# Side-chain swaps in a nanobody directed at an ATP-binding protein

The starting design was a 116-residue nanobody (VHH) modelled against an ATP-binding protein, whose sequence here may represent a single domain. All structures and binding effects described below were computed, and none was measured.

Target sequence: MSEKLVIRKEATLEELDSILDAVEDFGEREDWPPAVLFKAKLAIEEMGINVAKHGRVDKAPHIEITVTSDPDALTIGIEDDGRPFDPLHDAPPPDLTSPIEDRPIGGLGIHFVREMMDEMTYRHEDGKNCLALTLNRVE

Starting nanobody: QVQLQESGGGLVQPGGSLRLSCAASGDIFSIYALGWYRQSPGKQRELVATINIYGRTFHVYSVKGRFTISRENAKNAWYLQMNSLKPEDTGVYYCHAMFLSASESWGQGTQVTVSS

The two are predicted to dock like this:
Amino acid sequence: MSEKLVIRKEATLEELDSILDAVEDFGEREDWPPAVLFKAKLAIEEMGINVAKHGRVDKAPHIEITVTSDPDALTIGIEDDGRPFDPLHDAPPPDLTSPIEDRPIGGLGIHFVREMMDEMTYRHEDGKNCLALTLNRVE
Amino acid sequence: QVQLQESGGGLVQPGGSLRLSCAASGDIFSIYALGWYRQSPGKQRELVATINIYGRTFHVYSVKGRFTISRENAKNAWYLQMNSLKPEDTGVYYCHAMFLSASESWGQGTQVTVSS
Repeated sequence: MSEKLVIRKEATLEELDSILDAVEDFGEREDWPPAVLFKAKLAIEEMGINVAKHGRVDKAPHIEITVTSDPDALTIGIEDDGRPFDPLHDAPPPDLTSPIEDRPIGGLGIHFVREMMDEMTYRHEDGKNCLALTLNRVE
Repeated sequence: QVQLQESGGGLVQPGGSLRLSCAASGDIFSIYALGWYRQSPGKQRELVATINIYGRTFHVYSVKGRFTISRENAKNAWYLQMNSLKPEDTGVYYCHAMFLSASESWGQGTQVTVSS
């Protein structure tokens, strides 16, 4: 049986904290392996930071996070109404040569999410960035 | 390649404290997230706590408020401060690193025993 969590917030760092708390509670109720929950939260954090950074308008963009929990996989949908940004093609290459404390925030995480997810797709539809992430439950 | 070595395990009374340390050698700049796992007798290895490059920590429910993960970049080390220890915290604790490539490295493990 599929279970779903839907969260709609402004894409700010404060709201991201509440989103991550809700995902943690959901994953615990769904009995996700902690490593899978960690990966899901990390992906949502990285993409949420990118939405917040790309929403340089008069107000923060809105973000909608949909987490669908199935026995063999989970799917994370991330939609925002910010400026178009395709994380699969627009993200800069990571800096692997500097100490971690010297690196720009957000420059490395998108590439890590791409490697960590079993599937990641992007489309821009009806003025929204729509990202879909899949993480298999490989306990 | 990165190699990880744990230390700080031991025998402690219930309610006591321990601090586990992990020392990393090799190409530490490729590490994206650091963590601690444990394996209790008769159970599979389970995540305990993580810290990512942004400093955001994650602690599993059973250790929230009692354990704290931290890192010390100057020493290429990270730590697990374990307070208010319980017998169910007994197990082998492994430090863990996730790399930007999504590959992983594991330490050899350090025994923690909580017993009167």

Numbering runs sequentially along each chain, without an antibody numbering scheme. The nanobody sat across a helical face of the target and the adjoining loops. Its CDR2 lay along a stretch bearing the acidic E24, E45 and E46, while CDR1 and CDR3 reached hydrophobic residues including the target's F38, L108 and F112. The binder's framework touched target P34 and formed a salt bridge with E24. In each round, a script made one or two swaps in the incumbent, the best design up to that point.

## Round 1: I53T and Y54E

Together, I53T and Y54E were predicted to destabilize the complex, and the starting design remained the incumbent. In CDR2, I53 had rested against target I100 and L108, while Y54 had contacted I49 and G106 and hydrogen-bonded to E46. The variant could not be placed reliably. Threonine offers less hydrophobic surface and glutamate would put a negative charge near E46, so either swap could have been responsible.

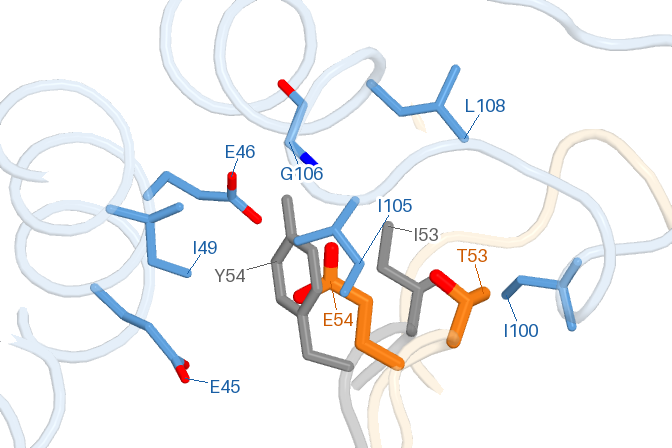
I53T and Y54E are laid onto the earlier pose near target E46, I49, I100 and L108, with old side chains gray, new ones orange and target residues blue. Only one of the repeated predictions is pictured each time, with dashes for its possible hydrogen bonds; a bond that most other predictions lack is treated as absent in the text.

## Round 2: R56S

R56S was predicted to stabilize the complex and became the incumbent. The CDR2 arginine had formed salt bridges with target D17 and E45 and leaned on L20. Serine gave these up for a hydrogen bond to E45. Exposed salt bridges can yield little once the costs of shedding water and immobilizing a long side chain are paid, so a compact polar residue may have served more economically.

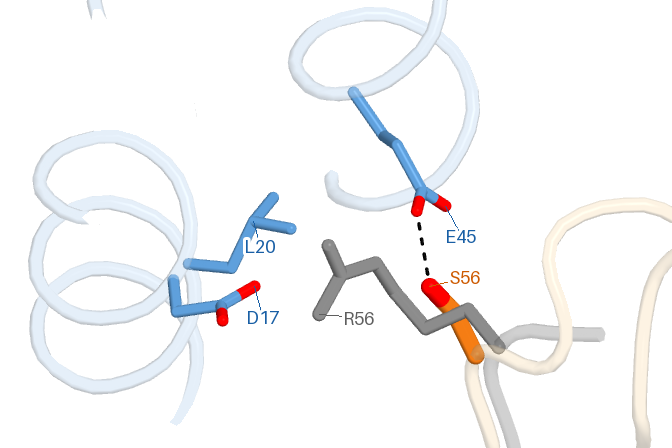
R56S is shown with target D17, L20 and E45.

## Round 3: F58W and L100V

The predicted effect of F58W with L100V was a large destabilization, and neither was retained. Binder F58, in CDR2, had lain against target E24, L37, F38 and K41, and binder L100, in CDR3, against L96 and L108. No dependable pose emerged. Tryptophan may have crowded the helical face, or valine may have fallen short of the loop leucines.

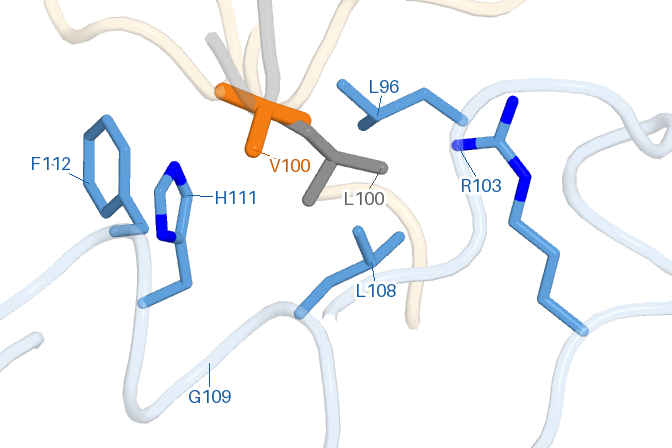
L100V is shown among target L96, R103, L108 and F112.

## Round 4: T50K

T50K alone was predicted to destabilize the complex severely and was discarded. The CDR2 threonine had sat against target F38, and the variant's position on the target was uncertain. A plausible cause was the cost of burying a charged amine on this hydrophobic patch without a compensating partner.

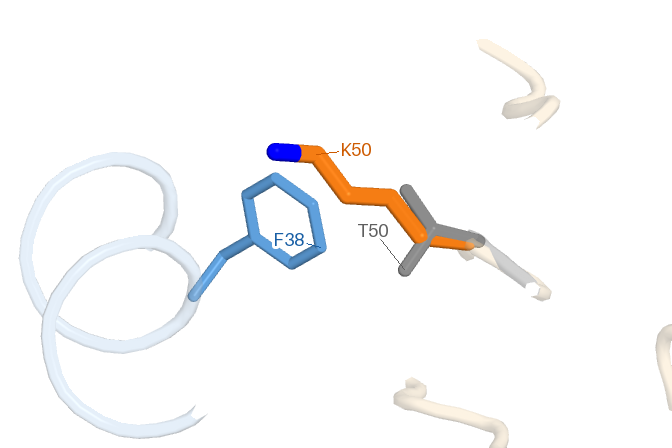
T50K is overlaid on the earlier pose beside target F38.

## Round 5: F29I

With F29I, predicted stability was essentially unchanged, and the incumbent stood. In CDR1, F29 had touched target P99 and made a backbone hydrogen bond to R103. Isoleucine preserved both and added contact with T97 and S98, while binder F58 lost touch with target K41. An aromatic ring appeared unnecessary here, consistent with a hydrogen bond that did not use the binder's side chain.

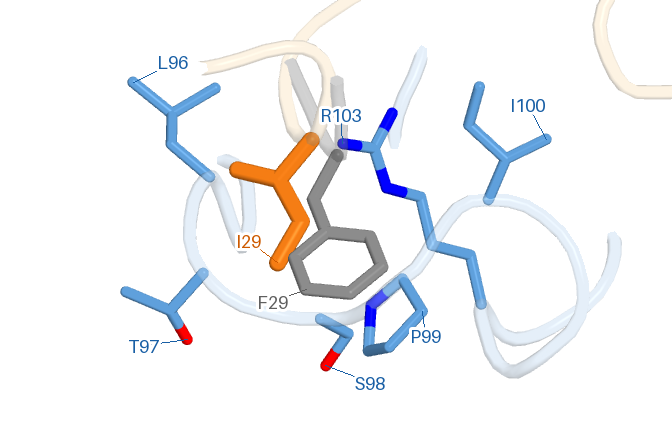
F29I is shown beside target T97, S98, P99 and R103.

## Round 6: F29W and T50Y

Combining F29W and T50Y made no appreciable difference to predicted stability, and the pair was not carried forward. W29 maintained the interactions with target P99 and R103 and also reached S98. Y50 met target F38, as threonine had. Elsewhere, binder N52 gained contact with target L42, and binder A102 parted from F112. That tyrosine was accommodated at position 50, at least in this pairing, suggested that lysine's difficulty had been charge more than size.

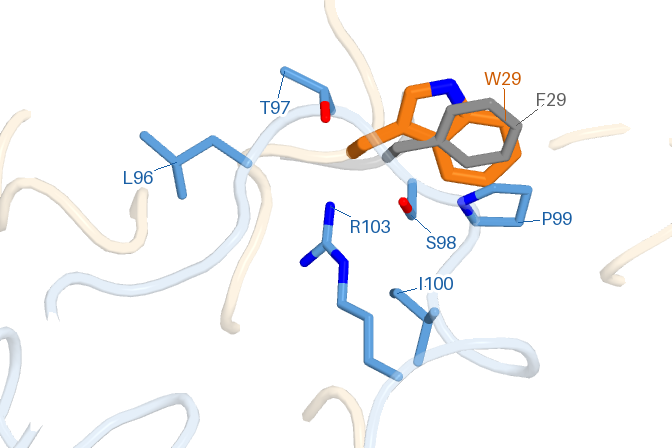
F29W is shown next to target S98, P99 and R103.

## Round 7: Y54H and S56G

Y54H plus S56G was predicted to destabilize the complex, so the incumbent was kept. Histidine reproduced tyrosine's contacts with target E45, E46 and I49, including the hydrogen bond to E46. Glycine lost serine's hydrogen bond and only grazed E45. Binder Y32 also traded contact with target G109 for packing against E46. The missing hydrogen bond and glycine's flexibility were plausible causes, although this round alone could not separate the swaps.

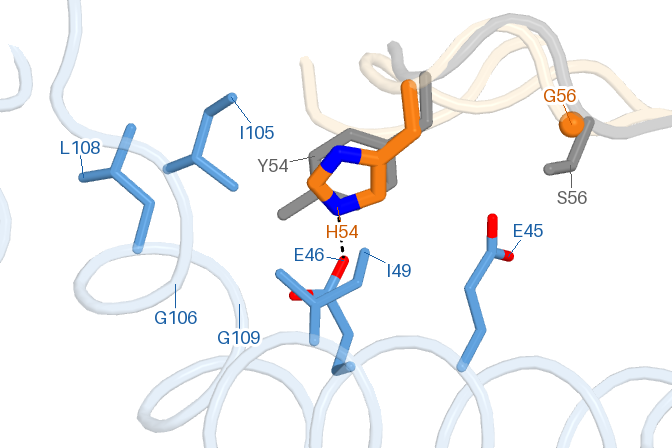
Y54H and S56G are shown with target E45, E46 and I49.

## Round 8: Y54F

A large destabilization was predicted for Y54F, which was set aside. Y54 had lain against target E45, E46 and I49 and hydrogen-bonded to E46, whereas the variant had no convincing pose. Phenylalanine differs only in lacking the hydroxyl, which suggested that a ring beside these carboxylates needed a hydrogen-bond donor.

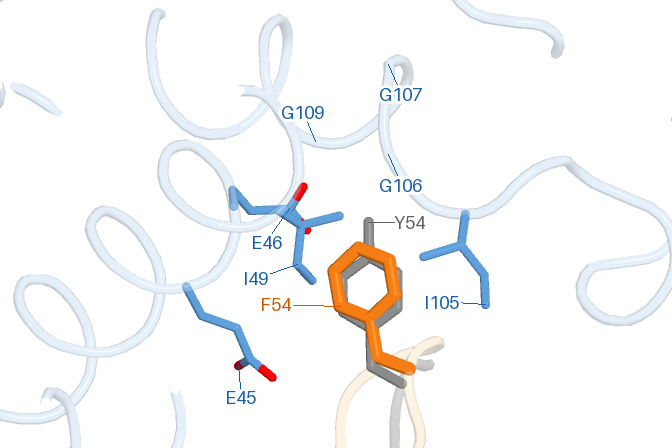
Y54F is shown near target E45, E46 and I49.

## Round 9: S56I

S56I was also predicted to destabilize the complex strongly, leaving serine in place. The variant could not be positioned with confidence. Isoleucine cannot replace serine's hydrogen bond to target E45, and its branched hydrocarbon probably suited the acidic surroundings poorly.

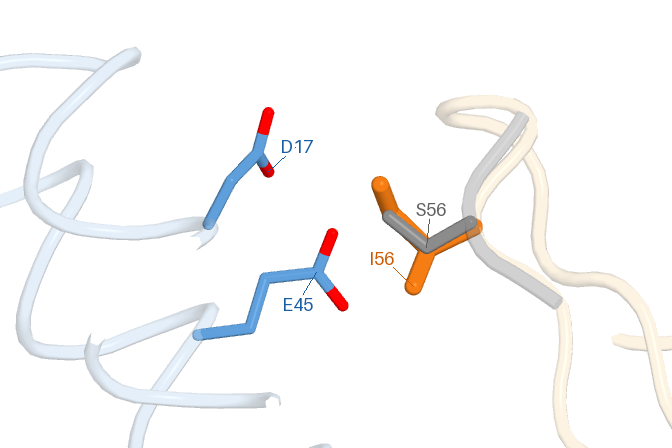
S56I is shown with target D17 and E45.

## Round 10: Y32N

Y32N lowered the predicted stability of the complex and was dropped. The CDR1 tyrosine had spanned target L42, G109 and F112 while hydrogen-bonding to E46. Of these, asparagine retained only F112. Binder N52 picked up contact with target L42, and binder F58 lost K41. Although polar, asparagine was apparently too short to cover the hydrophobic surface and reach the carboxylate.

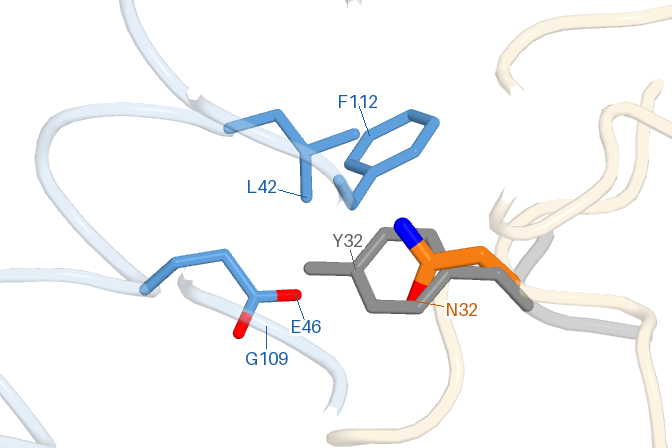
Y32N is shown among target L42, E46, G109 and F112.

## Round 11: Y54H

On its own, Y54H left predicted stability about level and did not displace the incumbent. H54 again contacted target E45, E46 and I49 and hydrogen-bonded to E46. Binder F29 gained contact with target T97, and binder Y32 with E46. Histidine's adequacy, where phenylalanine had failed, supported the need for a donor on the ring. It also pointed to S56G as the likely liability in round 7.

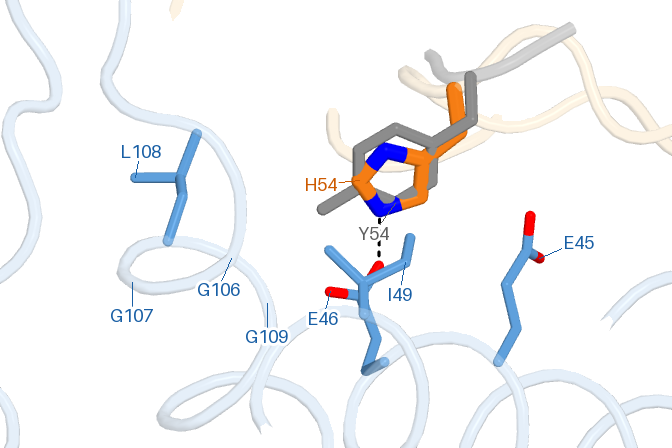
Y54H is shown beside target E45, E46 and I49.

## Round 12: I28D and F58Y

I28D and F58Y were jointly predicted to stabilize the complex, and both entered the incumbent. Position 28, in CDR1, made no persistent target contact before or after. Y58 kept phenylalanine's contacts with target E24, L37 and F38, gaining P34 and losing K41. Binder Y32 gained contact with target L108, while binder F29 lost its backbone hydrogen bond to R103 and binder A102 left F112 and E115. These mixed changes did not clearly explain the benefit, and neither swap could be credited alone.

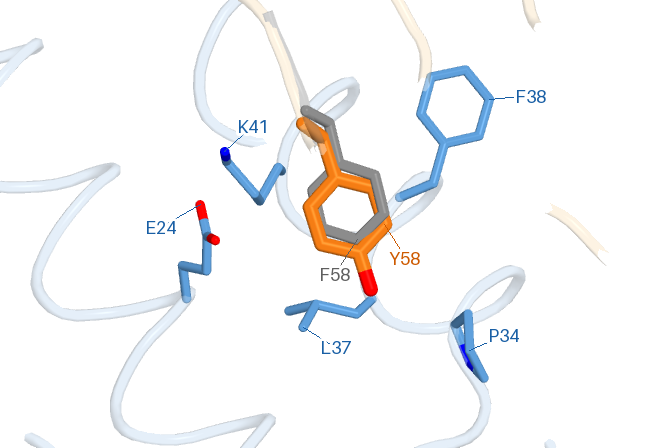
F58Y is shown with target E24, P34, L37, F38 and K41.

## Round 13: S56Y and L100F

S56Y with L100F was predicted to destabilize the complex greatly, and the incumbent was unchanged. Binder S56 had hydrogen-bonded to target E45, and binder L100 had nestled against L96 and L108. No reliable pose was obtained. Both swaps introduced large, rigid rings, and either might have prevented a close fit.

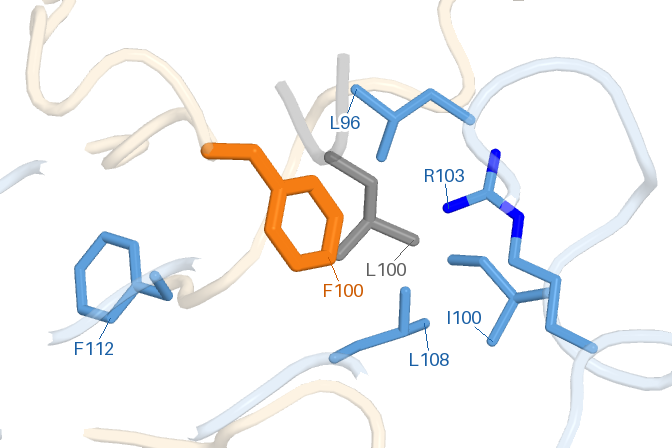
L100F is shown among target L96, I100, L108 and F112.

## Round 14: Y32R and L100F

Predicted stability fell sharply with Y32R and L100F, and both were rejected. Binder Y32 had covered target L42, L108, G109 and F112 and hydrogen-bonded to E46, with binder L100 sharing the contact to L108. The variant's placement was unresolved. Arginine could in principle pair with E46, but would bring charge onto a largely hydrophobic patch. Phenylalanine at position 100 remained an equally possible cause.

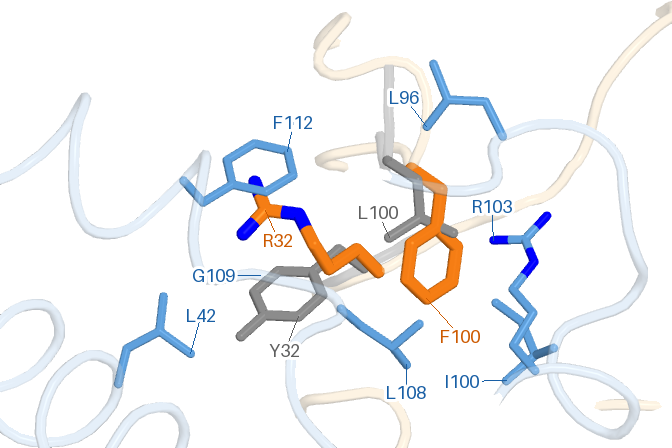
Y32R and L100F are superposed on the earlier pose near target L42, L96, L108 and F112.

## Round 15: S56Y and Y58F

The combination of S56Y and Y58F was predicted to be highly destabilizing and was not adopted. S56 had hydrogen-bonded to target E45, and Y58 had rested on E24, P34, L37 and F38, but the variant lacked a trustworthy pose. Because earlier incumbents had accommodated F58, tyrosine at position 56 was the likelier cause. Its hydroxyl may have extended too far from the backbone to substitute for serine's.

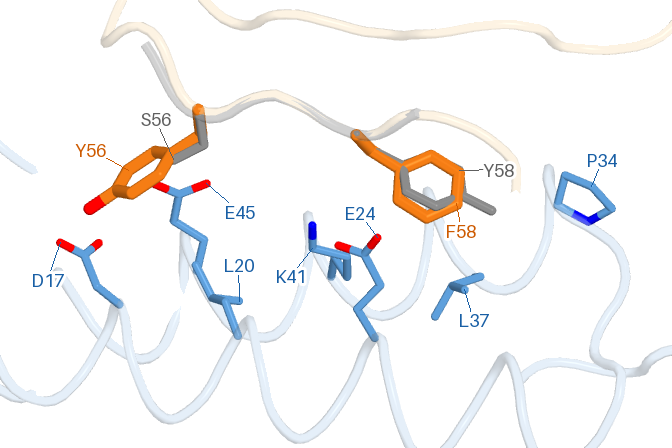
S56Y and Y58F are laid onto the earlier pose near target E24, P34, L37 and E45.

## The final design

The best design came from round 12 and carried I28D, R56S and F58Y. It was predicted to form a far more stable complex than the starting design, with a confidently modelled interface.

Final nanobody: QVQLQESGGGLVQPGGSLRLSCAASGDDFSIYALGWYRQSPGKQRELVATINIYGSTYHVYSVKGRFTISRENAKNAWYLQMNSLKPEDTGVYYCHAMFLSASESWGQGTQVTVSS

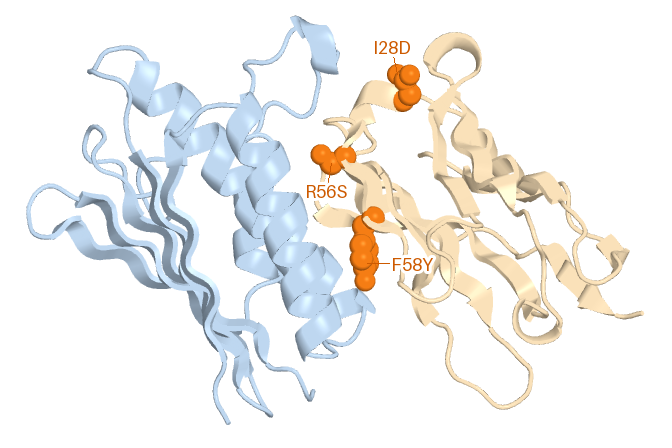
The whole final complex is shown with the target pale blue, the binder pale orange and the side chains at I28D, R56S and F58Y as orange spheres.

## What the predictions favored

The predictions favored neutral hydrogen-bond donors facing the target's E45 and E46. At binder position 56, small, polar serine outperformed arginine, while isoleucine and the variants containing glycine or tyrosine fared poorly. Position 54 suited a ring with a donor, either tyrosine or histidine, and disfavored phenylalanine. Position 32 preferred tyrosine, which joined hydrophobic packing to a hydrogen bond with E46, over the shorter asparagine.

Around target F38, the predictions favored an uncharged residue at binder position 50 and accepted phenylalanine or tyrosine at 58, with tyrosine in the best design. Binder I53 and L100 covered target L108 and neighboring loop residues. Every variant altering either was predicted to be less stable, though always alongside another swap. Binder N52, M98 and K64 also contributed contacts but were never varied, and position 29 tolerated different hydrophobic side chains. The clearest things to avoid were lysine against F38, a bulky hydrophobic side chain at position 56, and the loss of a donor to E46.